Scientist: The target is Peptidase E from Bacteroidota, with this sequence: MKKSFLLGFILLLVFQANAHKFYTSITDINYNSNSNSLEIIMKFFIDDFELAIKEKYNQPISLSLDESDSLVEAYLDSGFKIFSKKKEYKSTYIGKEADKDYLWVYIEILNFKPKEENYIENKLLTEVFEDQTHQINFDFNSSMKTFTLSKGSPKAYLDIN

The starting minibinder is: MKIKFKEFYRFFKSGNPEELKEFLELFYEIIIEYEKSGGNSKKVKRKFKIFLFFLRRFLRALK

Structure prediction before any mutation:
């Protein structure tokens, strides 16, 4: 192996190690004033989500096969929560959709109380990826607020003002 | 490429008739899948549930 080939291989390894530096998810939360509900759409890297389920439940799965709704729902319930003060809202798992490298997840919260002190907690994937972040886009009656959650800062208020 | 629900995540604010057509085509694909399954598919039932979630968002956007 000549020095230039070894250097190229080392650079390739460094580049590959950095391919997972983008440990981020996107969560859109829309308040529906007609039904008093939160409509929640989440986007994850599908392989990251599969790893988290494998590590937590010791069960390898393929989410592209449109199976394992129960494990996905259980995992979401363990790490994604919205509260009014100290009481957790009941989340309704609607479904999921695999598309290329991404997992899309659909959740609904009924009987949302917008004038109460509400907050979101999102710890998903932070047990397997130290630098995981979650970008939260909260749309309340066309007033958009954006915040970023992380392992060290997993909570934010859902302020309507 | 097959139409996916995620294509409708922000679309209804635009009022684009082509997006409505695509949403109705997705519904038609779910109906065809229902017929192929003989009406006994958990997979089709889950797809209807997701369809209803997006339909509620669509109906809100029409106001």
């Amino acid at each position: 192996m000549k020095k230039s080939f070894l250097l190229g291989f080392i650079l390739l390894l460094v580049f590959q190690a950095n391919a997972h530096k983008f440990y981020t998810s996107i969560t859109d939360i829309n308040y529906n004033s007609n039904s008093n509900s939160l409509e929640i759409i989440m986007k994850f890297f599908i392989d990251d989500f599969e790893l988290a389920i494998k590590e937590k439940y010791n069960q390898p799965i393929s989410l592209s096969l449109d199976e394992s709704d129960s494990l996905v729902e259980a995992y979401l319930d363990s790490g994604f929560k919205i509260f009014s003060k100290k009481k957790e809202y009941k989340s309704t798992y609607i479904g999921k959709e695999a598309d290329k490298d991404y997992l899309w997840v659909y959740i609904e919260i009924l009987n949302f109380k917008p004038k109460e002190e509400n907050y979101i907690e999102n710890k998903l994937l932070t047990e397997v990826f130290e630098d995981q972040t979650h970008q939260i886009n909260f749309d309340f009656n066309s007033s958009m607020k954006t915040f970023t959650l992380s392992k060290g800062s997993p909570k934010a208020y859902l302020d309507i003002n | 490429m097959k139409i996916k629900f995620k294509e409708f995540y922000r679309f209804f604010k635009s009022g684009n008739p082509e997006e409505l057509k695509e949403f109705l085509e997705l519904f038609y694909e779910i109906i065809i899948e229902y017929e192929k399954s003989g009406g006994n598919s958990k997979k089709v039932k889950r797809k209807f549930k997701i369809f209803l979630f997006f339909l509620r968002r669509f109906l809100r956007a029409l106001k």

Colleague: All structures and binding outcomes here are computed, not measured.

Scientist: Before I order a binder with arginine 56 to lysine, arginine 57 to methionine and phenylalanine 58 to tyrosine, do those changes hurt binding?

Colleague: No, they are predicted to help, and this becomes the current lead. On the binder's third helix, Lys56 keeps the salt bridge to target Glu108 and adds hydrogen bonds to Ser35 and Ser37. Met57 gives up a salt bridge to target Glu39 but packs against both it and Ile41, which may suit a flexible, nonpolar side chain. Position 58 makes no lasting contact either way.

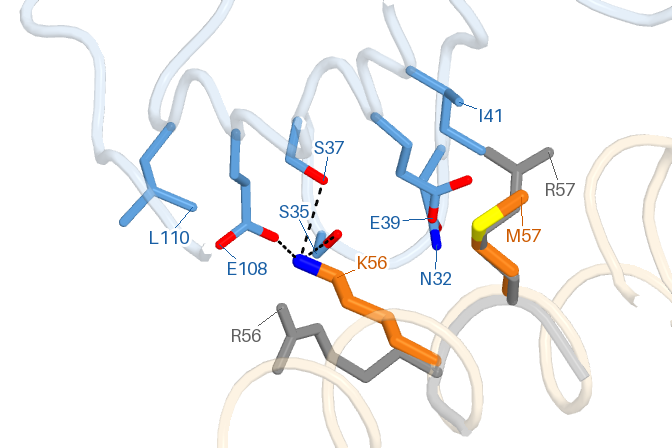
Arginine 56 to lysine and arginine 57 to methionine near target Glu39, Ile41 and Glu108, with old side chains gray, new ones orange and target residues blue. Only one of the repeated predictions is pictured each time, with dashes for its possible hydrogen bonds; the text goes by what most predictions agree on, which may be fewer bonds.

Scientist: Does phenylalanine 11 to leucine with phenylalanine 54 to leucine retain, exceed or fall short of the current lead's binding?

Colleague: It falls short in the prediction. Binder Leu11, in the first helix, loses the ring's contact with target Asn30. Leu54 still meets target Tyr106 but no longer reaches Ile41, so the smaller side chains probably cover less surface.

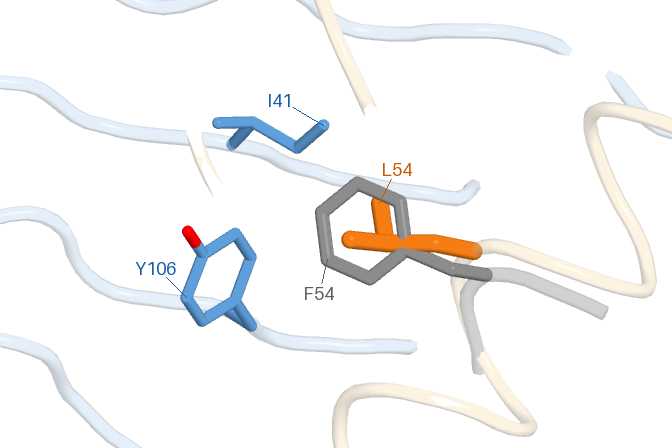
Phenylalanine 54 to leucine, with target Ile41 and Tyr106.

Scientist: Do phenylalanine 53 to leucine, phenylalanine 54 to leucine and lysine 56 to arginine tend to improve or spoil binding?

Colleague: They tend to spoil predicted binding. Both binder rings rest on Ile41, in a target strand, and neither leucine does. Arg56 adds a salt bridge to target Glu39 but drops the hydrogen bonds to the serines. The extra charge pairing apparently cannot offset these losses.

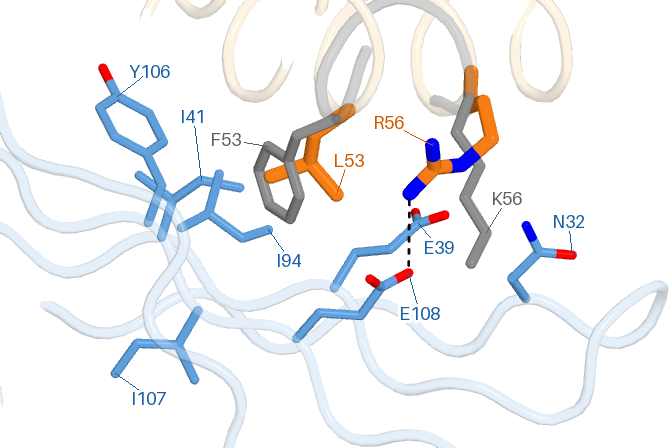
Phenylalanine 53 to leucine and lysine 56 to arginine, with target Glu39, Ile41, Tyr106 and Glu108.

Scientist: Does the binder gain or lose affinity with lysine 6 to histidine and phenylalanine 54 to arginine?

Colleague: It loses a great deal of predicted affinity, and no reliable bound arrangement emerges. In the current lead, binder Lys6 pairs with target Asp99 and packs against Trp104. Arg54 would bring charge onto target Ile41 and Tyr106, a plausible cost, though the changes cannot be separated.

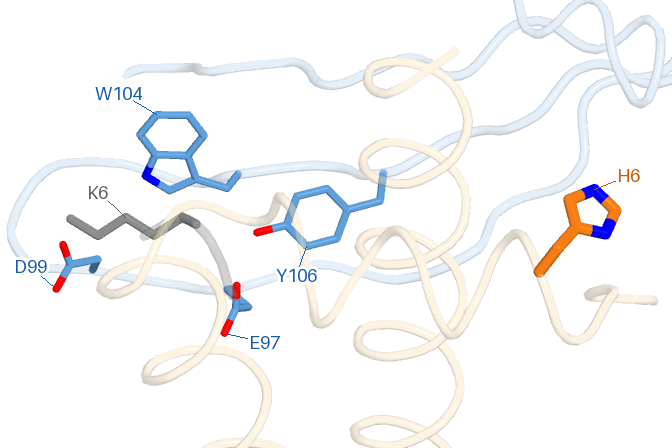
Lysine 6 to histidine, overlaid on the earlier pose, with target Glu97, Asp99 and Trp104.

Scientist: Rate tyrosine 9 to histidine, isoleucine 50 to proline and arginine 60 to leucine: helps, hurts or neutral?

Colleague: Hurts badly, by prediction, leaving the binder's placement uncertain. Binder Tyr9 normally contacts target Asp28, Ile41 and Trp104, Ile50 lies over Ile94, Gly95 and Tyr106, and Arg60 pairs with Glu39. Proline also lacks a backbone amide hydrogen, so it could disrupt the third helix.

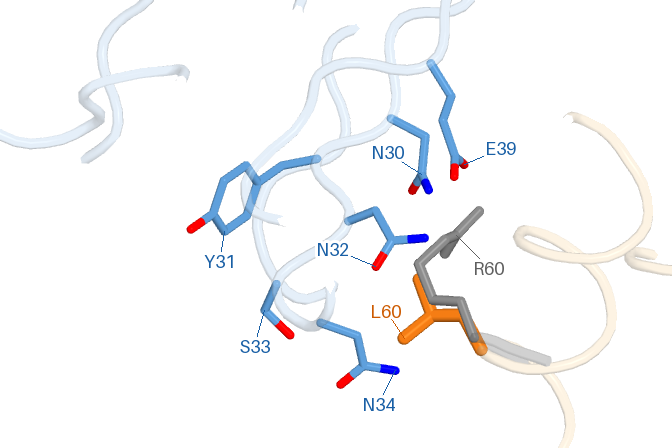
Arginine 60 to leucine, with target Asn32 and Glu39.

Scientist: How does arginine 46 to histidine with phenylalanine 53 to tyrosine rank against the current lead?

Colleague: Below it in predicted binding. Binder Tyr53 keeps its packing and adds hydrogen bonds to the target backbone at Ile40 and Ile107. However, the shorter, mostly neutral His46 only grazes target Asp69, losing a salt bridge, and binder Lys49 lets go of Tyr93 and Ile94. Those losses may outweigh the new bonds.

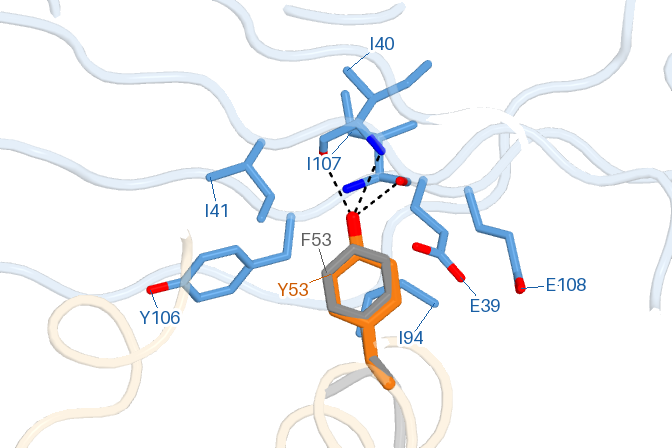
Phenylalanine 53 to tyrosine, with target Ile40, Tyr106 and Ile107.

Scientist: Before ordering lysine 6 to tyrosine, phenylalanine 53 to leucine and phenylalanine 54 to tryptophan, should I expect binding to suffer?

Colleague: Yes, severely; the prediction finds no convincing way to dock it. Binder position 6 loses the charge that pairs with target Asp99, while the side chains over Ile41 and Tyr106 shrink at 53 and grow at 54. Poor fit is possible, but no single cause stands out.

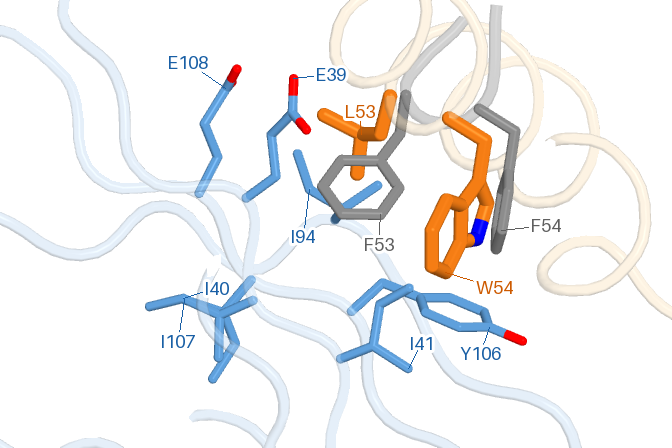
Phenylalanine 53 to leucine and phenylalanine 54 to tryptophan, overlaid on the earlier pose, with target Ile41, Ile94 and Tyr106.

Scientist: Do arginine 46 to asparagine, lysine 49 to phenylalanine and phenylalanine 54 to leucine match, beat or trail the current lead?

Colleague: They trail it by a wide predicted margin. Binder Asn46 swaps the salt bridge with target Asp69 for a hydrogen bond to the Lys96 backbone. Phe49 cannot donate lysine's hydrogen bond to the target's Tyr93 backbone and only brushes Ile94, while Leu54 loses its hold on Ile41 and Tyr106.

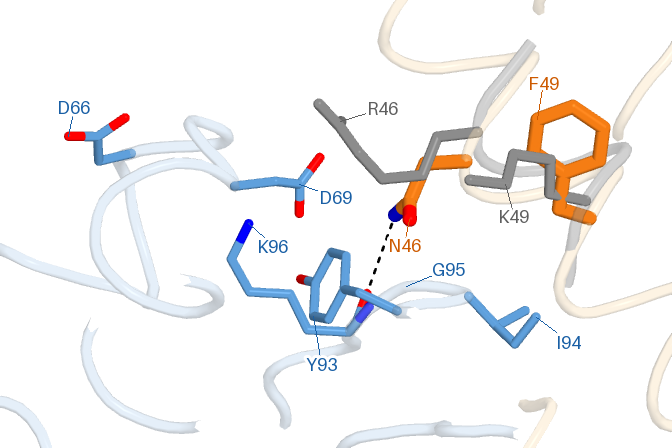
Arginine 46 to asparagine and lysine 49 to phenylalanine, with target Asp69, Tyr93, Ile94 and Lys96.

Scientist: Is binding improved or spoiled by tyrosine 9 to leucine, lysine 49 to tyrosine and isoleucine 50 to tryptophan?

Colleague: Badly spoiled in the prediction, with no dependable complex. Binder Leu9 lacks the hydroxyl that bonds to target Asp28. Large rings at 49 and 50 might also crowd the target strand at Ile94 and Gly95, where lysine and isoleucine sit in the current lead.

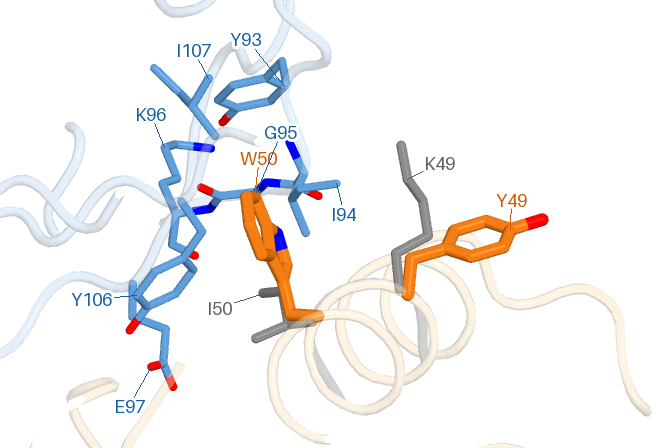
Isoleucine 50 to tryptophan and lysine 49 to tyrosine, overlaid on the earlier pose, with target Tyr93, Ile94 and Gly95.

Scientist: Is affinity gained or lost with phenylalanine 5 to isoleucine and lysine 6 to alanine?

Colleague: Predicted affinity is lost. Binder Ile5 still touches target Glu97, but its backbone hydrogen bond there disappears. Ala6 keeps its backbone bonds and its contact with target Trp104, yet a methyl group offers Asp99 no polar partner. Either loss could contribute.

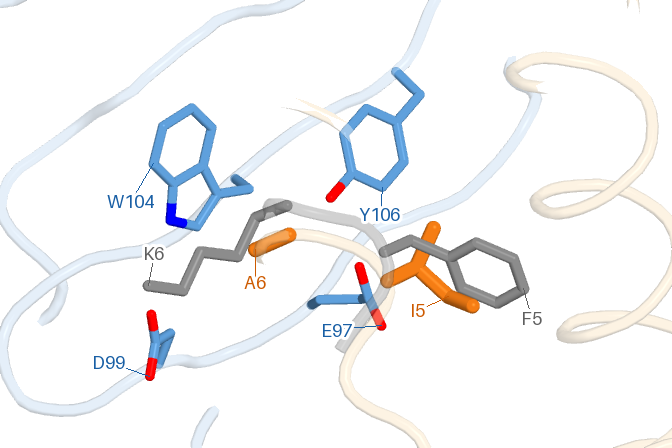
Lysine 6 to alanine and phenylalanine 5 to isoleucine, with target Glu97, Asp99 and Trp104.

Scientist: How would you rate phenylalanine 5 to tyrosine, lysine 6 to glutamate and arginine 60 to tyrosine?

Colleague: About neutral in the prediction, so the current lead stays. Binder Tyr5 shifts from target Glu97 to Asp28 and Ile41, and Glu6 disengages. Tyr60 trades the salt bridge with target Glu39 for hydrogen bonds to Ser33 and packing on Asn34. Gains at that loop may balance the losses.

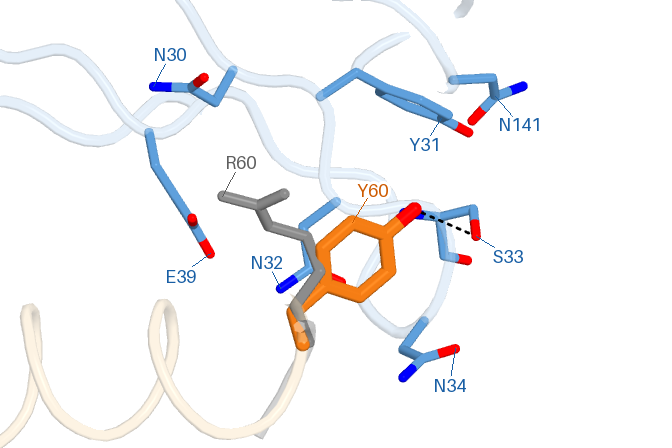
Arginine 60 to tyrosine, with target Asn32, Ser33 and Asn34.

Scientist: Where does lysine 6 to serine with leucine 24 to lysine rank?

Colleague: Far above the current lead in predicted binding, and it takes over. Binder Ser6 replaces the salt bridge to target Asp99 with a hydrogen bond, still contacting Glu97 and Trp104. Binder Arg10 now pairs with Asp99, and Phe5 gains packing on target Tyr106. A small polar residue may let this region settle better, though Lys24, in the second helix and without steady target contact, could contribute indirectly.

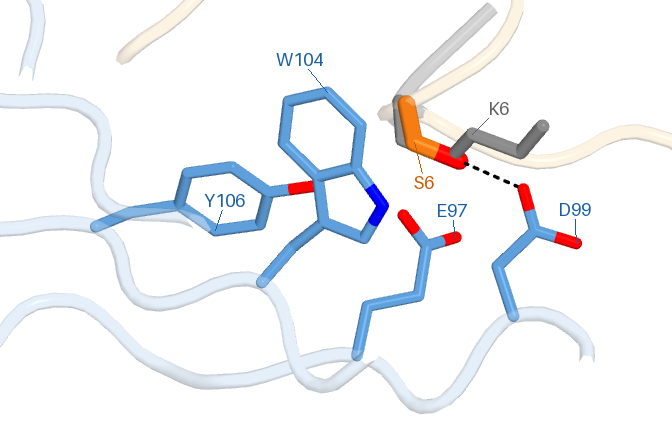
Lysine 6 to serine, with target Glu97, Asp99 and Trp104.

Scientist: Before I order lysine 4 to glutamate, arginine 46 to asparagine and phenylalanine 54 to leucine, do they hurt?

Colleague: Yes, predicted binding suffers greatly. In the binder's opening loop, Glu4 loses the bond to the target's Ala98 backbone and puts negative charge beside Glu97. Asn46 hydrogen-bonds to target Asp69 but forfeits salt bridges to it and Glu67. Leu54 keeps its contact with target Tyr106, so charge mismatch seems the likelier explanation.

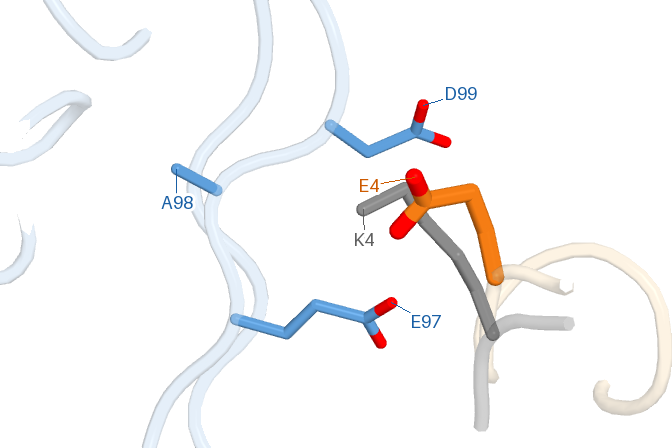
Lysine 4 to glutamate, with target Glu97, Ala98 and Asp99.

Scientist: Do phenylalanine 5 to methionine, tyrosine 9 to phenylalanine and phenylalanine 54 to leucine retain, exceed or fall short of the current lead's binding?

Colleague: They are predicted to fall far short. Binder Met5 leaves target Glu97 and Tyr106, and Phe9 leaves Asp28, Ile41 and Trp104, although Leu54 still meets Tyr106. The first helix seems to loosen, perhaps partly because Phe9 has no hydroxyl for Asp28.

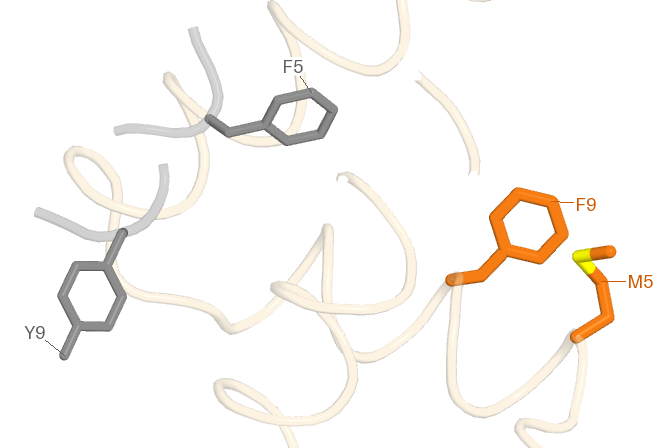
Tyrosine 9 to phenylalanine and phenylalanine 5 to methionine, with the old binder overlaid on the new pose and no target residue near enough to draw.

Scientist: Does phenylalanine 5 to leucine with lysine 43 to arginine tend to improve or spoil binding?

Colleague: It spoils predicted binding considerably. Binder Leu5 keeps its backbone bond to target Glu97 but loses the ring's packing there and on Tyr106. Arg43, in the third helix, loses the salt bridge to target Glu67 and merely skims Asp66. Preserving a charge does not guarantee preserving its partner.

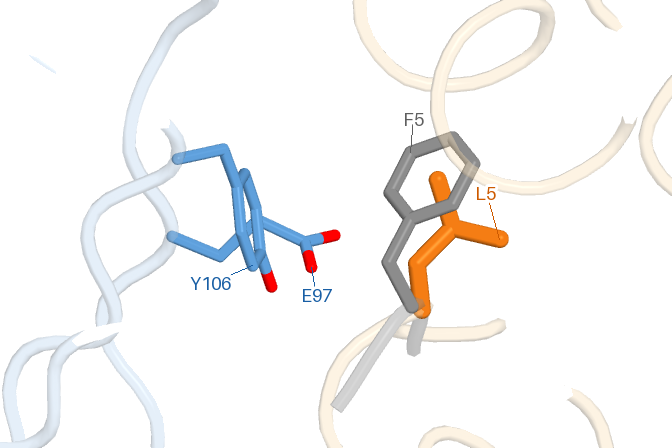
Phenylalanine 5 to leucine, with target Glu97 and Tyr106.

Scientist: Do serine 6 to lysine and isoleucine 50 to tyrosine gain or lose affinity?

Colleague: They lose much predicted affinity, and the binding position becomes unclear. Binder Lys6 removes serine's hydrogen bond to target Asp99, but earlier designs dock with lysine there. That casts suspicion on Tyr50, which may be too bulky against target Ile94, Gly95 and Tyr106.

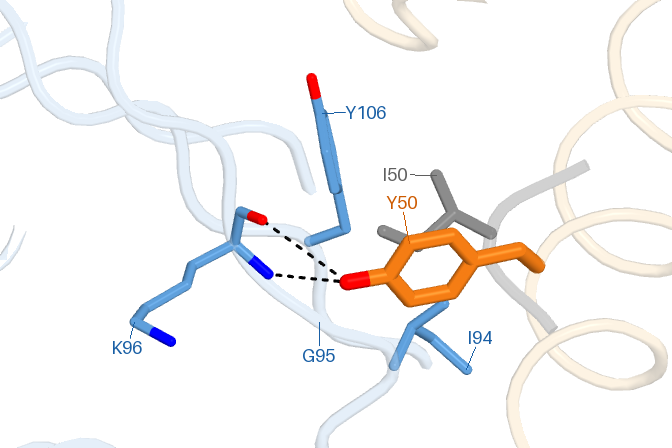
Isoleucine 50 to tyrosine, with target Ile94, Gly95 and Tyr106.

Scientist: Rate lysine 4 to tyrosine, isoleucine 50 to histidine and phenylalanine 54 to tryptophan.

Colleague: They hurt heavily in the prediction, which yields no trustworthy placement. The binder gives up a positive charge beside target Glu97 and Asp99, puts a polar ring over Ile94 and Gly95, and enlarges the ring against Tyr106. Any of these could be responsible.

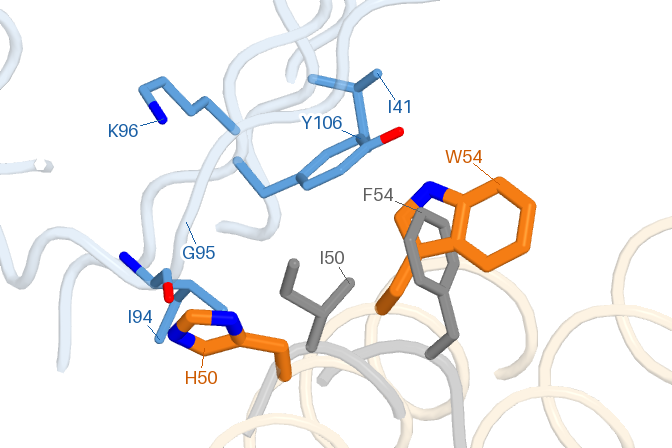
Isoleucine 50 to histidine and phenylalanine 54 to tryptophan, overlaid on the earlier pose, with target Ile94, Gly95 and Tyr106.

Scientist: How do arginine 46 to leucine, lysine 49 to tyrosine and lysine 56 to threonine rank?

Colleague: Far below the current lead, with no secure predicted complex. The changes strip positive side chains from the binder's third helix, where they engage target Glu67 and Asp69, the Tyr93 backbone, and Glu108. Neutral replacements probably complement this acidic surface poorly.

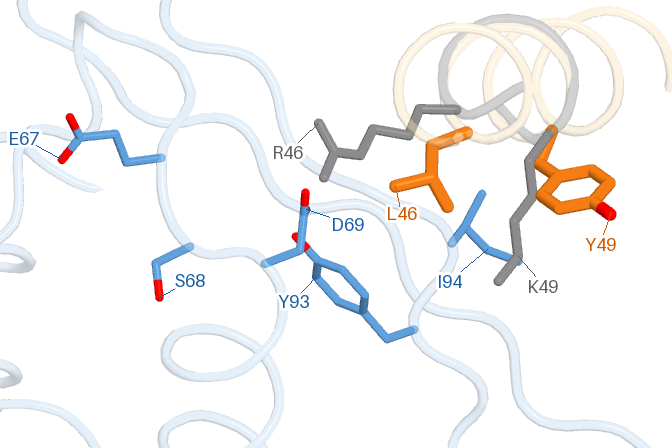
Arginine 46 to leucine and lysine 49 to tyrosine, with target Glu67, Asp69 and Tyr93.

Scientist: Before I order isoleucine 3 to histidine, arginine 60 to lysine and lysine 63 to glutamine, will binding suffer?

Colleague: No, it is predicted to improve, and these changes carry forward. Binder Lys60 gives up the salt bridge to target Glu39 but lies along Asn32, Ser33 and Asn34. Terminal Gln63 hydrogen-bonds to Asn34, which lysine scarcely reaches, and Phe54 regains contact with target Ile41. His3 makes no lasting contact. A closer fit to the polar loop may explain the gain.

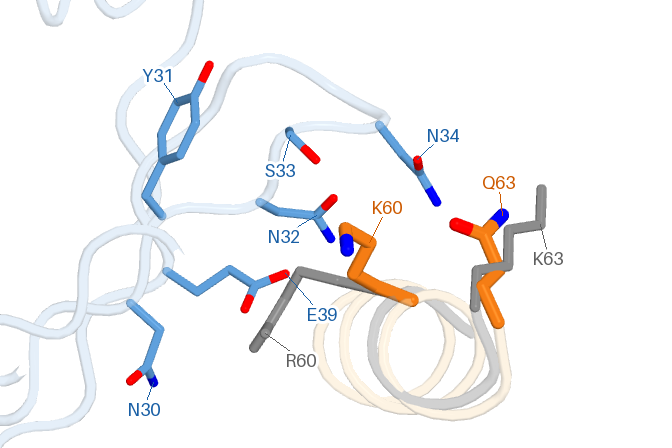
Arginine 60 to lysine and lysine 63 to glutamine, with target Asn32, Ser33 and Asn34.

Scientist: Which design is best overall?

Colleague: That one, with a confidently modelled interface and far better predicted binding than the start: MKHKFSEFYRFFKSGNPEELKEFKELFYEIIIEYEKSGGNSKKVKRKFKIFLFFLKMYLKALQ

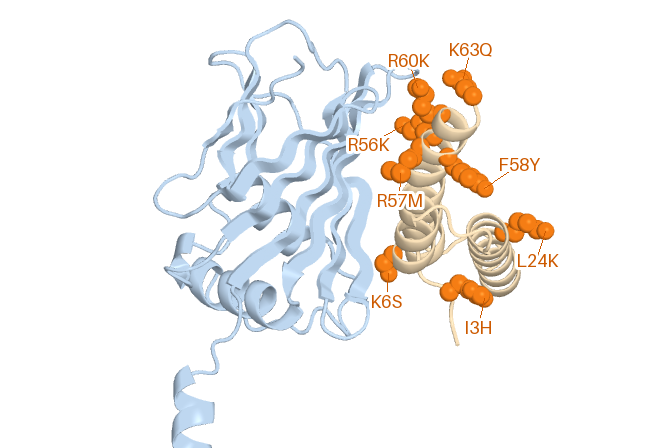
The whole final complex, with the target pale blue, the binder pale orange and side chains that differ from the start as orange spheres.

Scientist: What does this target want from a binder?

Colleague: The predictions favor a nonpolar center of binder Ile50, Phe53, Phe54 and Met57 over the target strands bearing Ile41, Ile94 and Tyr106. In the binder's first helix, they favor Phe5 against target Glu97 and Tyr106, a small polar Ser6 beside Asp99, and Tyr9 bonding to Asp28.

Around that center, they favor positive binder residues: Lys4 near target Glu97, Lys43 and Arg46 at Glu67 and Asp69, Lys49 at the Tyr93 backbone, and Lys56 at Glu108. Binder Lys60 and Gln63 suit the target's polar stretch from Asn32 to Asn34.

They disfavor rings or proline at binder position 50, leucine in place of the interface phenylalanines, negative charge at 4, and neutral residues at 46 and 49. Because the changes come in groups, each preference remains an inference.